# Designing a minibinder against a Thiothrix acetyltransferase

The target is the amino-acid N-acetyltransferase from Thiothrix.

Target sequence: MHIEALTANSELEGLVDLCQLPSDDLYNPALQFFGIKRAGKLIAVIGLESYESVALLRSLAVLPDYRGLGLARRLVSFMEVQAAQQGVQELYLLTTTASNFFRALAYQLTERSQAPDCIQQTAQLIGLCPASALLLRKQLPIRTG

Starting minibinder: MKELYILIYPYIGYEGKDEKGELRKYKGVDIYLIVDGKLYELASYDVLVEDPDYDEKIKEIEAIYEKLKEIVKKQ

A model of the two together, with the target as the first chain:
Amino acid sequence: MHIEALTANSELEGLVDLCQLPSDDLYNPALQFFGIKRAGKLIAVIGLESYESVALLRSLAVLPDYRGLGLARRLVSFMEVQAAQQGVQELYLLTTTASNFFRALAYQLTERSQAPDCIQQTAQLIGLCPASALLLRKQLPIRTG
Amino acid sequence: MKELYILIYPYIGYEGKDEKGELRKYKGVDIYLIVDGKLYELASYDVLVEDPDYDEKIKEIEAIYEKLKEIVKKQ
């Protein structure tokens, strides 16, 4: 079960939707997706919405039957390295139920008003995610080439 | 010119729940390859901290990590 680049399609939308995550803006050209397939079926996905030196980590979804196998952690760690390779210095994400998971990965709670304007103006922060969702932030290491 | 790099990151992870409802802890290493700017996950090795063979398995992971660090250092 290897990590591969994905193009947004109905299967990806369906997985995100099944996990009760916002799926109305998945064809935004700022988005990159990576996922894991088993026997040709998409079982886990993660998205990155990039704005030069900052990005929003989003659309992290794992099919219920494939949870507890470390897939979500592998996807987050992979996307962090991918984002750093692209020059991203800070990652942001919204979560309602997984704050302990992300805090264990060194994400820290932050105020929405403290995020860069490009992050604040994303569809996720404006309205697609609940107002009760916590905003978390992580500083990425500087990449030297 | 072809760029080829190996990235080796120790990690601590949490997933699943134990009998008390607390997240299960894992320790391990992620190994990535970069070829001409493209990132690939080569391998991810981990061990559950509560595994009865944890000490033996973590030593195996640490040995892999040290061996790969020496290979990368020679590049």

All structures and outcomes here are computed rather than measured, with each effect on binding inferred from how a modelled complex scores.

## Strands 3 and 4 against the target helix

The first variant makes four swaps in the binder, Y11Q, I34S, S44N and V49K, and ranks far worse than the start. Originally Y11 and S44 hydrogen-bond to target R73, I34 rests against target Q85, and V49 has no steady partner. The variant cannot be placed reliably on the target, so its new contacts are unknown and no single swap can be blamed. The start remains the running best.

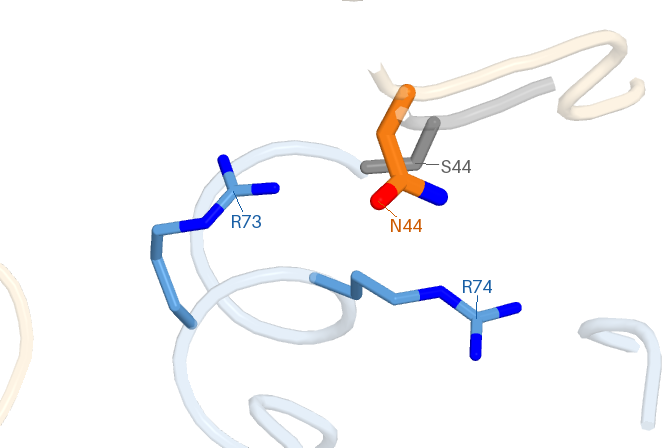
S44N beside target R73 and R74, with the old side chain in gray, the new one in orange and target residues in blue. In every panel, a dashed line is a polar contact in that particular model; the text goes by what most predictions agree on, which may be fewer bonds.

S44N alone ranks about the same as the start and is not kept. Asparagine gives up the serine's hydrogen bond to target R73 but still lies against R74. That bond appears dispensable, and this swap by itself does not account for the previous result.

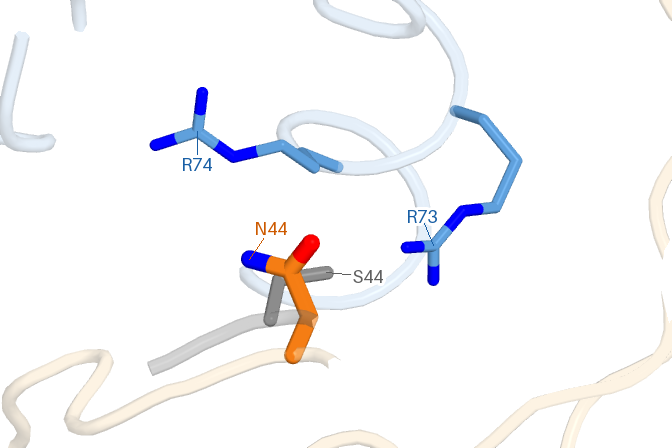
S44N with target R73 and R74.

Y32V is computed to be strongly unfavorable. The tyrosine on strand 3 covers F78 and V81, a hydrophobic patch on a target helix, and with valine the model finds no dependable binding arrangement. Valine is hydrophobic too, but probably too short to reach across the patch.

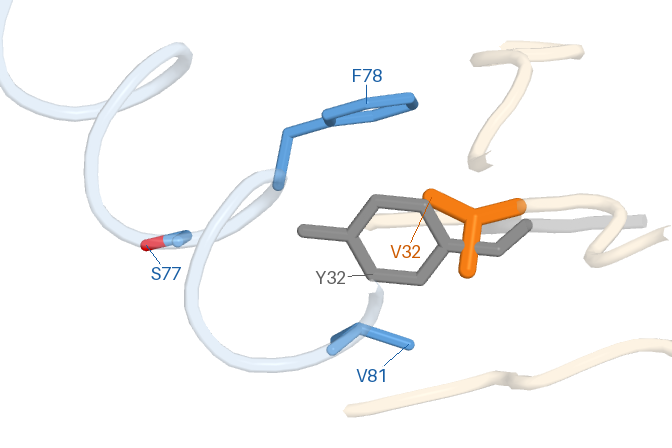
Y32V laid onto the earlier design's pose, with target S77, F78 and V81.

With E41A, the design ranks worse. Alanine keeps the glutamate's contacts with target I3 and F78 but cannot form its salt bridge with R74. Binder S44 also loses its hydrogen bond to target R73. Since S44N shed that bond at no clear cost, the missing salt bridge is the likelier cause.

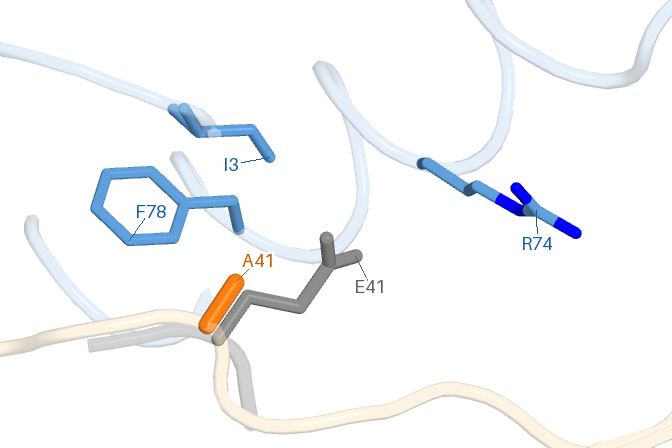
E41A with target I3, R74 and F78.

The combination G16S, D30W, L39Q and E41D ranks far worse. G16 has no steady contact, but the other swaps remove the acid that pairs with target R73, put a polar amide where leucine meets target F78, V81 and Q82, and shorten the acid that reaches R74. No trustworthy complex emerges, and any of these changes could contribute.

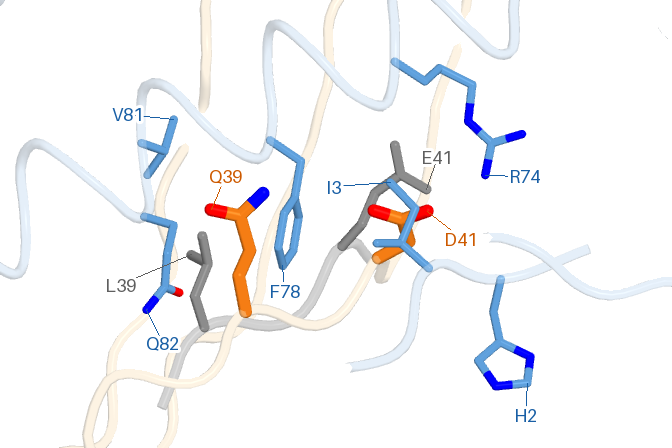
L39Q and E41D laid onto the earlier design's pose, with target H2, I3, R74, F78, V81 and Q82.

Y40V is computed to be unfavorable. Tyrosine and valine both only graze target F78, so the contacts do not explain the loss. Neighboring side chains on a strand point in opposite directions, and Y40 may help support the binder's own fold.

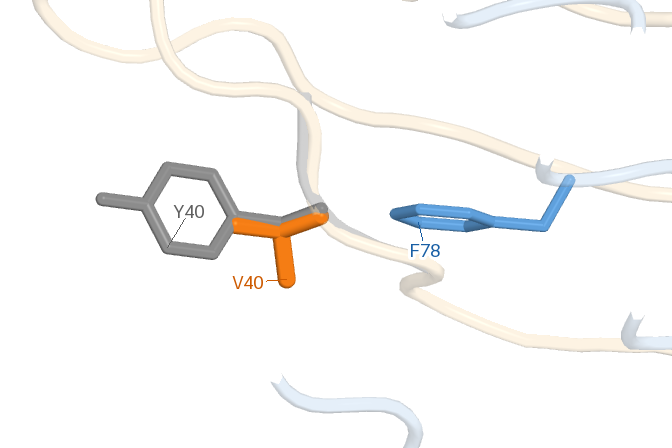
Y40V with target F78.

The single swap L39E ranks far worse, leaving the start as the running best. Leucine sits against target F78, V81 and Q82, whereas the glutamate variant has no well-defined placement. Burying a carboxylate on a largely nonpolar surface strips away its water with little in return, which plausibly explains the result.

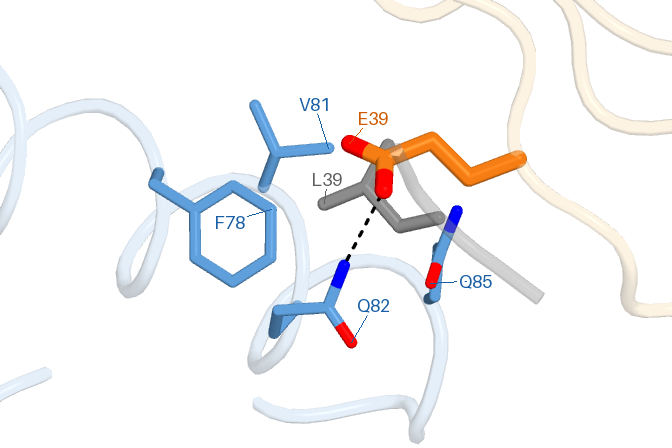
L39E with target F78, V81, Q82 and Q85.

## Strand 2 and its flanking loops

Together, Y5K, Y11L, G13D and G16S rank better, and all four are carried into a new running best. The swapped residues do little directly. Positions 5 and 16 have no steady target contact before or after, L11 gives up the tyrosine's hydrogen bond and packing with target R73, and D13 only brushes target A104.

The binder does settle into a different position, however. Its I12 now meets target L105, and its Y14 lies against target R73 and F101, while hydrogen bonds from E15 to the target's G70 backbone and from S44 to target R73 disappear. The new hydrophobic packing may outweigh those losses, though no swap can be credited individually.

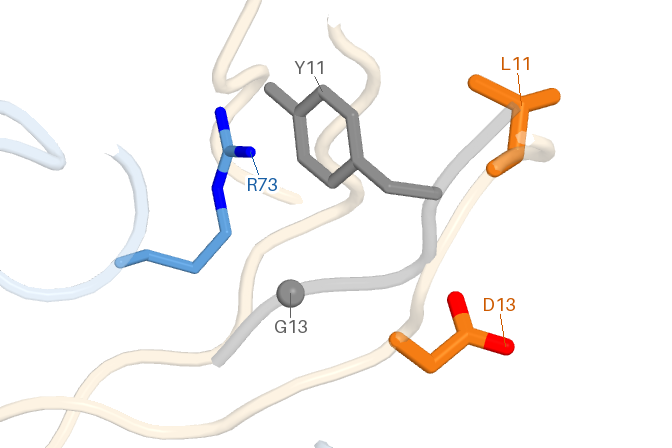
Y11L and G13D with target R73.

A variant carrying Y14L, E19G, V29I and L39S ranks far worse and has no reliable docked arrangement. In the running best, E19 rests against target D65 and forms a backbone hydrogen bond with R67, while V29 skims target R73. Glycine may loosen the E19 loop, Y14L removes the ring beside target F101, and L39S leaves a small polar group facing F78 and V81. The last change resembles L39E, although it is not isolated here.

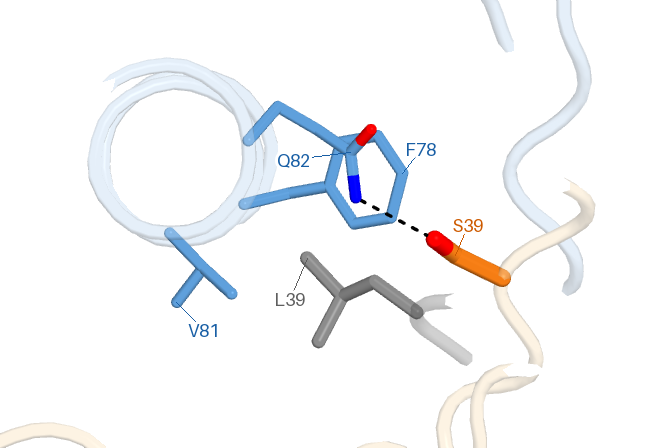
L39S with target F78, V81 and Q82.

## The surface from target G68 to R74

Y26N, G28W, V29Q and D30W are computed to be highly unfavorable as a set. Y26 normally lies over target G68 and hydrogen-bonds to its backbone, G28 and V29 are marginally in touch with target R73, and D30 forms a salt bridge with that arginine. The model cannot position the variant with confidence. Two tryptophans may crowd this surface, and neither replaces the lost charge.

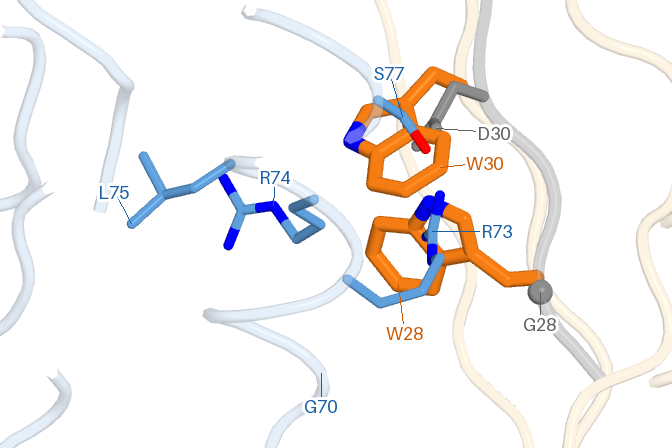
D30W and G28W laid onto the earlier design's pose, with target G70, R73, R74, L75 and S77.

Combining E19D, Y26W, L39F and E41Y also ranks far worse, with an uncertain complex. The swaps shorten the residue beside target D65, remove the hydroxyl near G68, enlarge the residue on F78 and V81, and abolish the salt bridge with R74. That last loss echoes E41A, but whether phenylalanine alone would fit at position 39 remains open.

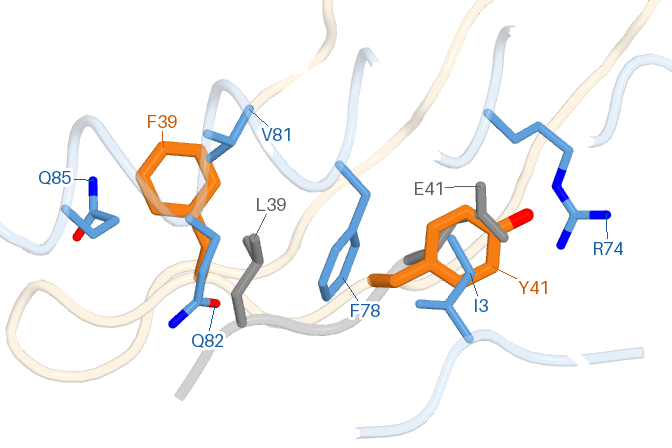
L39F and E41Y laid onto the earlier design's pose, with target I3, R74, F78, V81, Q82 and Q85.

The ranking is far worse for D18Q, V29K, D30E and E41I, and again no binding mode is established. D18 has only glancing contact with target R67 and G68, as V29 does with R73. The swaps remove two negative charges, including the partner of target R74, add a positive one, and lengthen the partner of R73. An arginine-rich surface would be expected to disfavor that shift in charge.

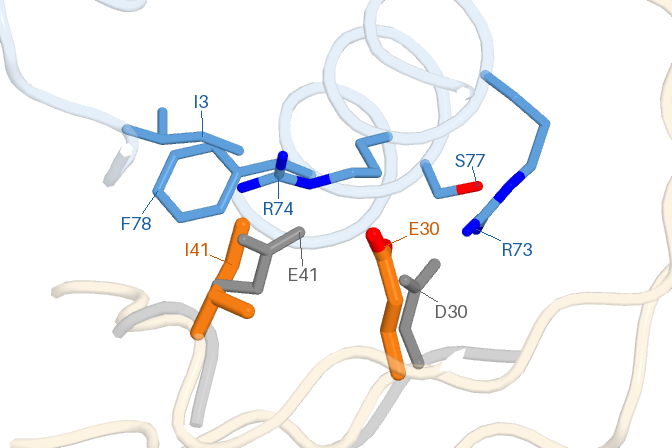
D30E and E41I laid onto the earlier design's pose, with target I3, R73, R74, S77 and F78.

Y26F, D30E, I34N and Y40F look milder on paper, yet rank far worse and yield no convincing complex. F26 lacks the hydroxyl for bonding to target G68, E30 extends the acid facing R73, N34 makes the contact with Q85 polar, and F40 alters a residue at the fringe of F78. Even conservative swaps can disturb geometry, though their separate costs are unknown.

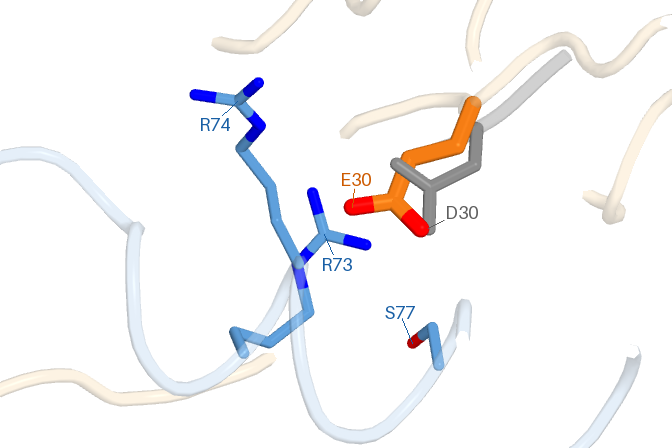
D30E laid onto the earlier design's pose, with target R73, R74 and S77.

S44N, now tried on the repositioned binder, leaves the ranking essentially unchanged and is not adopted. Here both serine and asparagine lie against target R74 and hydrogen-bond to it. Either small polar residue seems adequate.

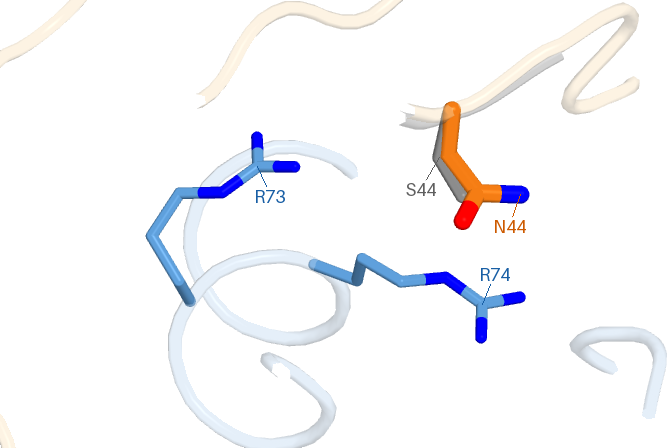
S44N in the repositioned binder, with target R73 and R74.

## The edge beside target F101

Y14E ranks worse. The tyrosine contacts target R73 and F101, but glutamate only skims N100, and the binder shifts. Binder Y9 and L11 move against target R73, with Y9 adding a hydrogen bond, while Y9, I12 and E19 leave target V81, L105 and D65, respectively. The ring probably helps hold this edge in place. Merely adding an acid near an arginine does not guarantee a salt bridge.

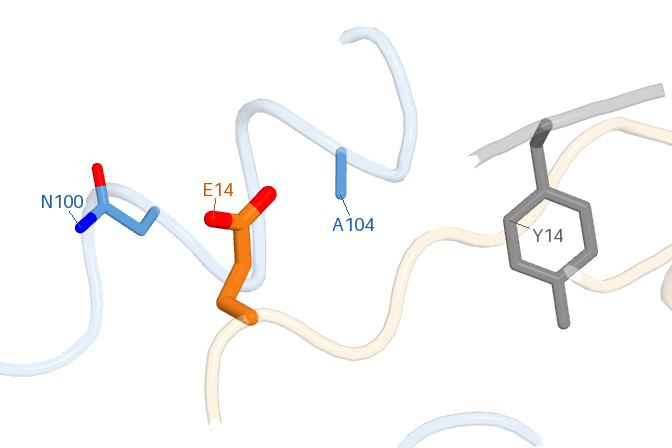
Y14E, with the old binder laid onto the new pose and target N100 and A104 drawn.

The set Y14Q, E19P, Y26V and E41D is computed to be very unfavorable. In the shifted complex, Q14 contacts target G70 instead of R73 and F101, and P19 and V26 lose their hold on the target's D65–G68 loop. D41 keeps the salt bridge with target R74, touches H2, I3 and F78, and hydrogen-bonds to the I3 backbone.

Elsewhere, binder L11 and S44 gain contacts with target R73, but Y9 and I12 part from target V81 and L105, and Y32 loses a hydrogen bond to the target's S77 backbone. Good local contacts at position 41 apparently cannot offset such widespread losses.

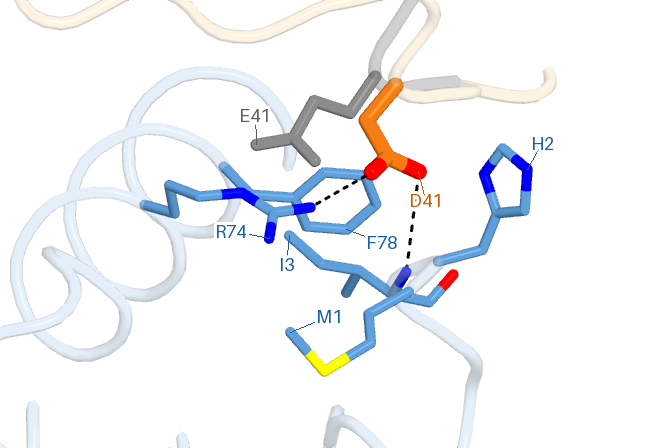
E41D with target M1, H2, I3, R74 and F78.

## Around target R73 and S77

With Y9W, D30E, E41K and D46N, the design ranks far worse and its placement becomes unreliable. Y9W enlarges the ring that meets target V81, and the other swaps alter the acidic partners of the target's arginines. D30 and D46 normally pair with R73, with D46 also against G70, and E41 pairs with R74. Lengthening the first, neutralizing the second and reversing the charge of the third probably spoils the electrostatic match.

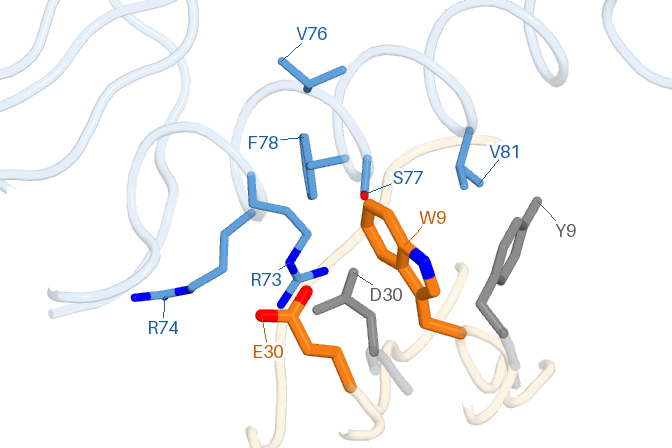
Y9W and D30E laid onto the earlier design's pose, with target R73, R74, V76, S77, F78 and V81.

V29W ranks far better and joins the running best. Like valine, tryptophan makes only marginal contact with target R73, so the contacts leave the gain unexplained. On strand 3 it should point away from the side bearing D30, and it may steady the binder's fold. The isoleucine, glutamine and lysine tried here all came with other swaps, so they cannot test that idea.

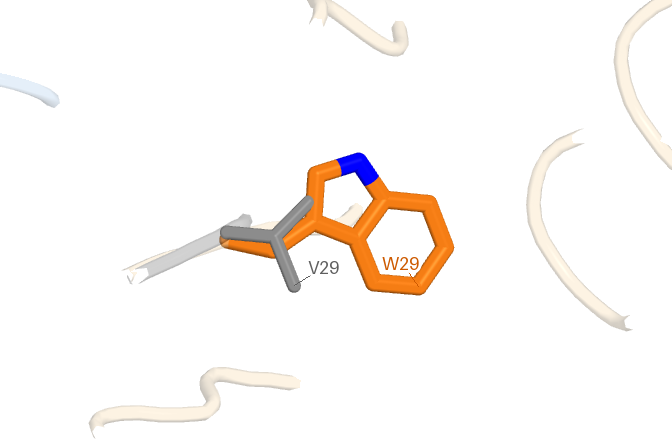
V29W, with no target residue close enough to be drawn.

E15M, Y32F, E41H and D46I together rank far worse and are discarded. Position 15 trades a faint contact with target F101 for one with A104. F32 still covers target F78 and V81 and touches S77, but lacks the tyrosine's hydrogen bonding to the S77 and F78 backbone. H41 and I46 stay against target R74 and R73, respectively, without the salt bridges.

The binder shifts, bringing its L7 to target V81 and its Y9 to target E80, while I12, Y14 and E19 separate from target L105, F101 and D65. Packing alone seems a poor substitute for the lost polar interactions.

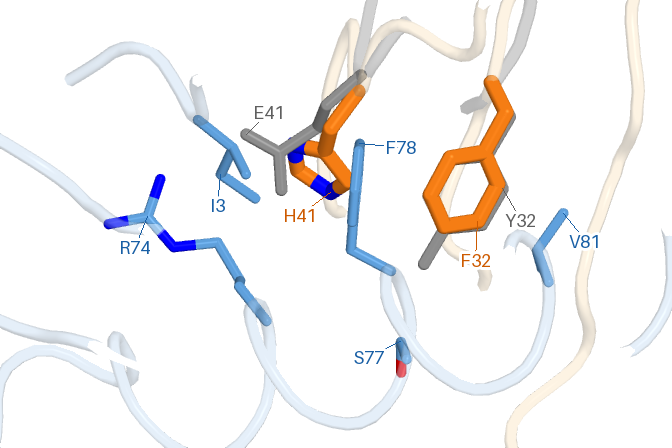
Y32F and E41H with target I3, R74, S77, F78 and V81.

## What the target wants from a binder

The best design overall carries Y5K, Y11L, G13D, G16S and V29W. It ranks far better than the start, and its interface is predicted with confidence.

Final sequence: MKELKILIYPLIDYESKDEKGELRKYKGWDIYLIVDGKLYELASYDVLVEDPDYDEKIKEIEAIYEKLKEIVKKQ

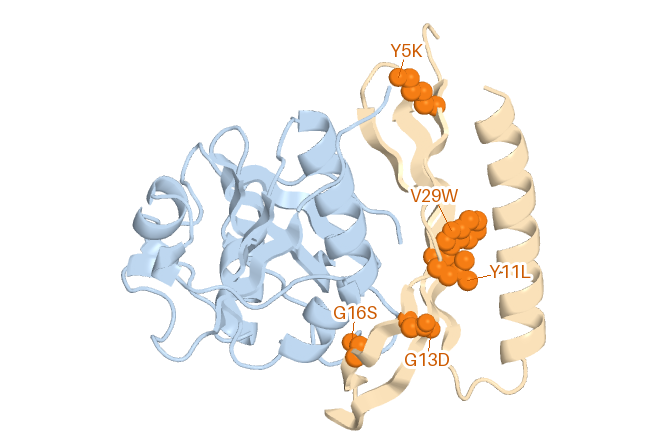
The final complex, with the target in pale blue, the binder in pale orange and side chains that differ from the start as orange spheres.

The predictions favor a hydrophobic cover for target F78 and V81, supplied by a large aromatic at binder position 32 and leucine at 39, with Y9 and I34 alongside. They also favor acids facing the target's arginines: E41 for R74, and D30 and D46 for R73. Single swaps support the roles of Y32, L39 and E41, while the case for D30 and D46 rests on modelled contacts and combined swaps.

At the edges, the preferred arrangement sets binder Y14 against target R73 and F101, I12 against target L105, and E19 and Y26 along the target's D65–G68 loop. Position 44 accepts serine or asparagine. Tryptophan at 29 and tyrosine at 40 are each favored over valine despite hardly meeting the target.

The changes to avoid, on these predictions, are shrinking Y32, putting an acid at 39 or 14, and removing the negative charges that face target R73 and R74.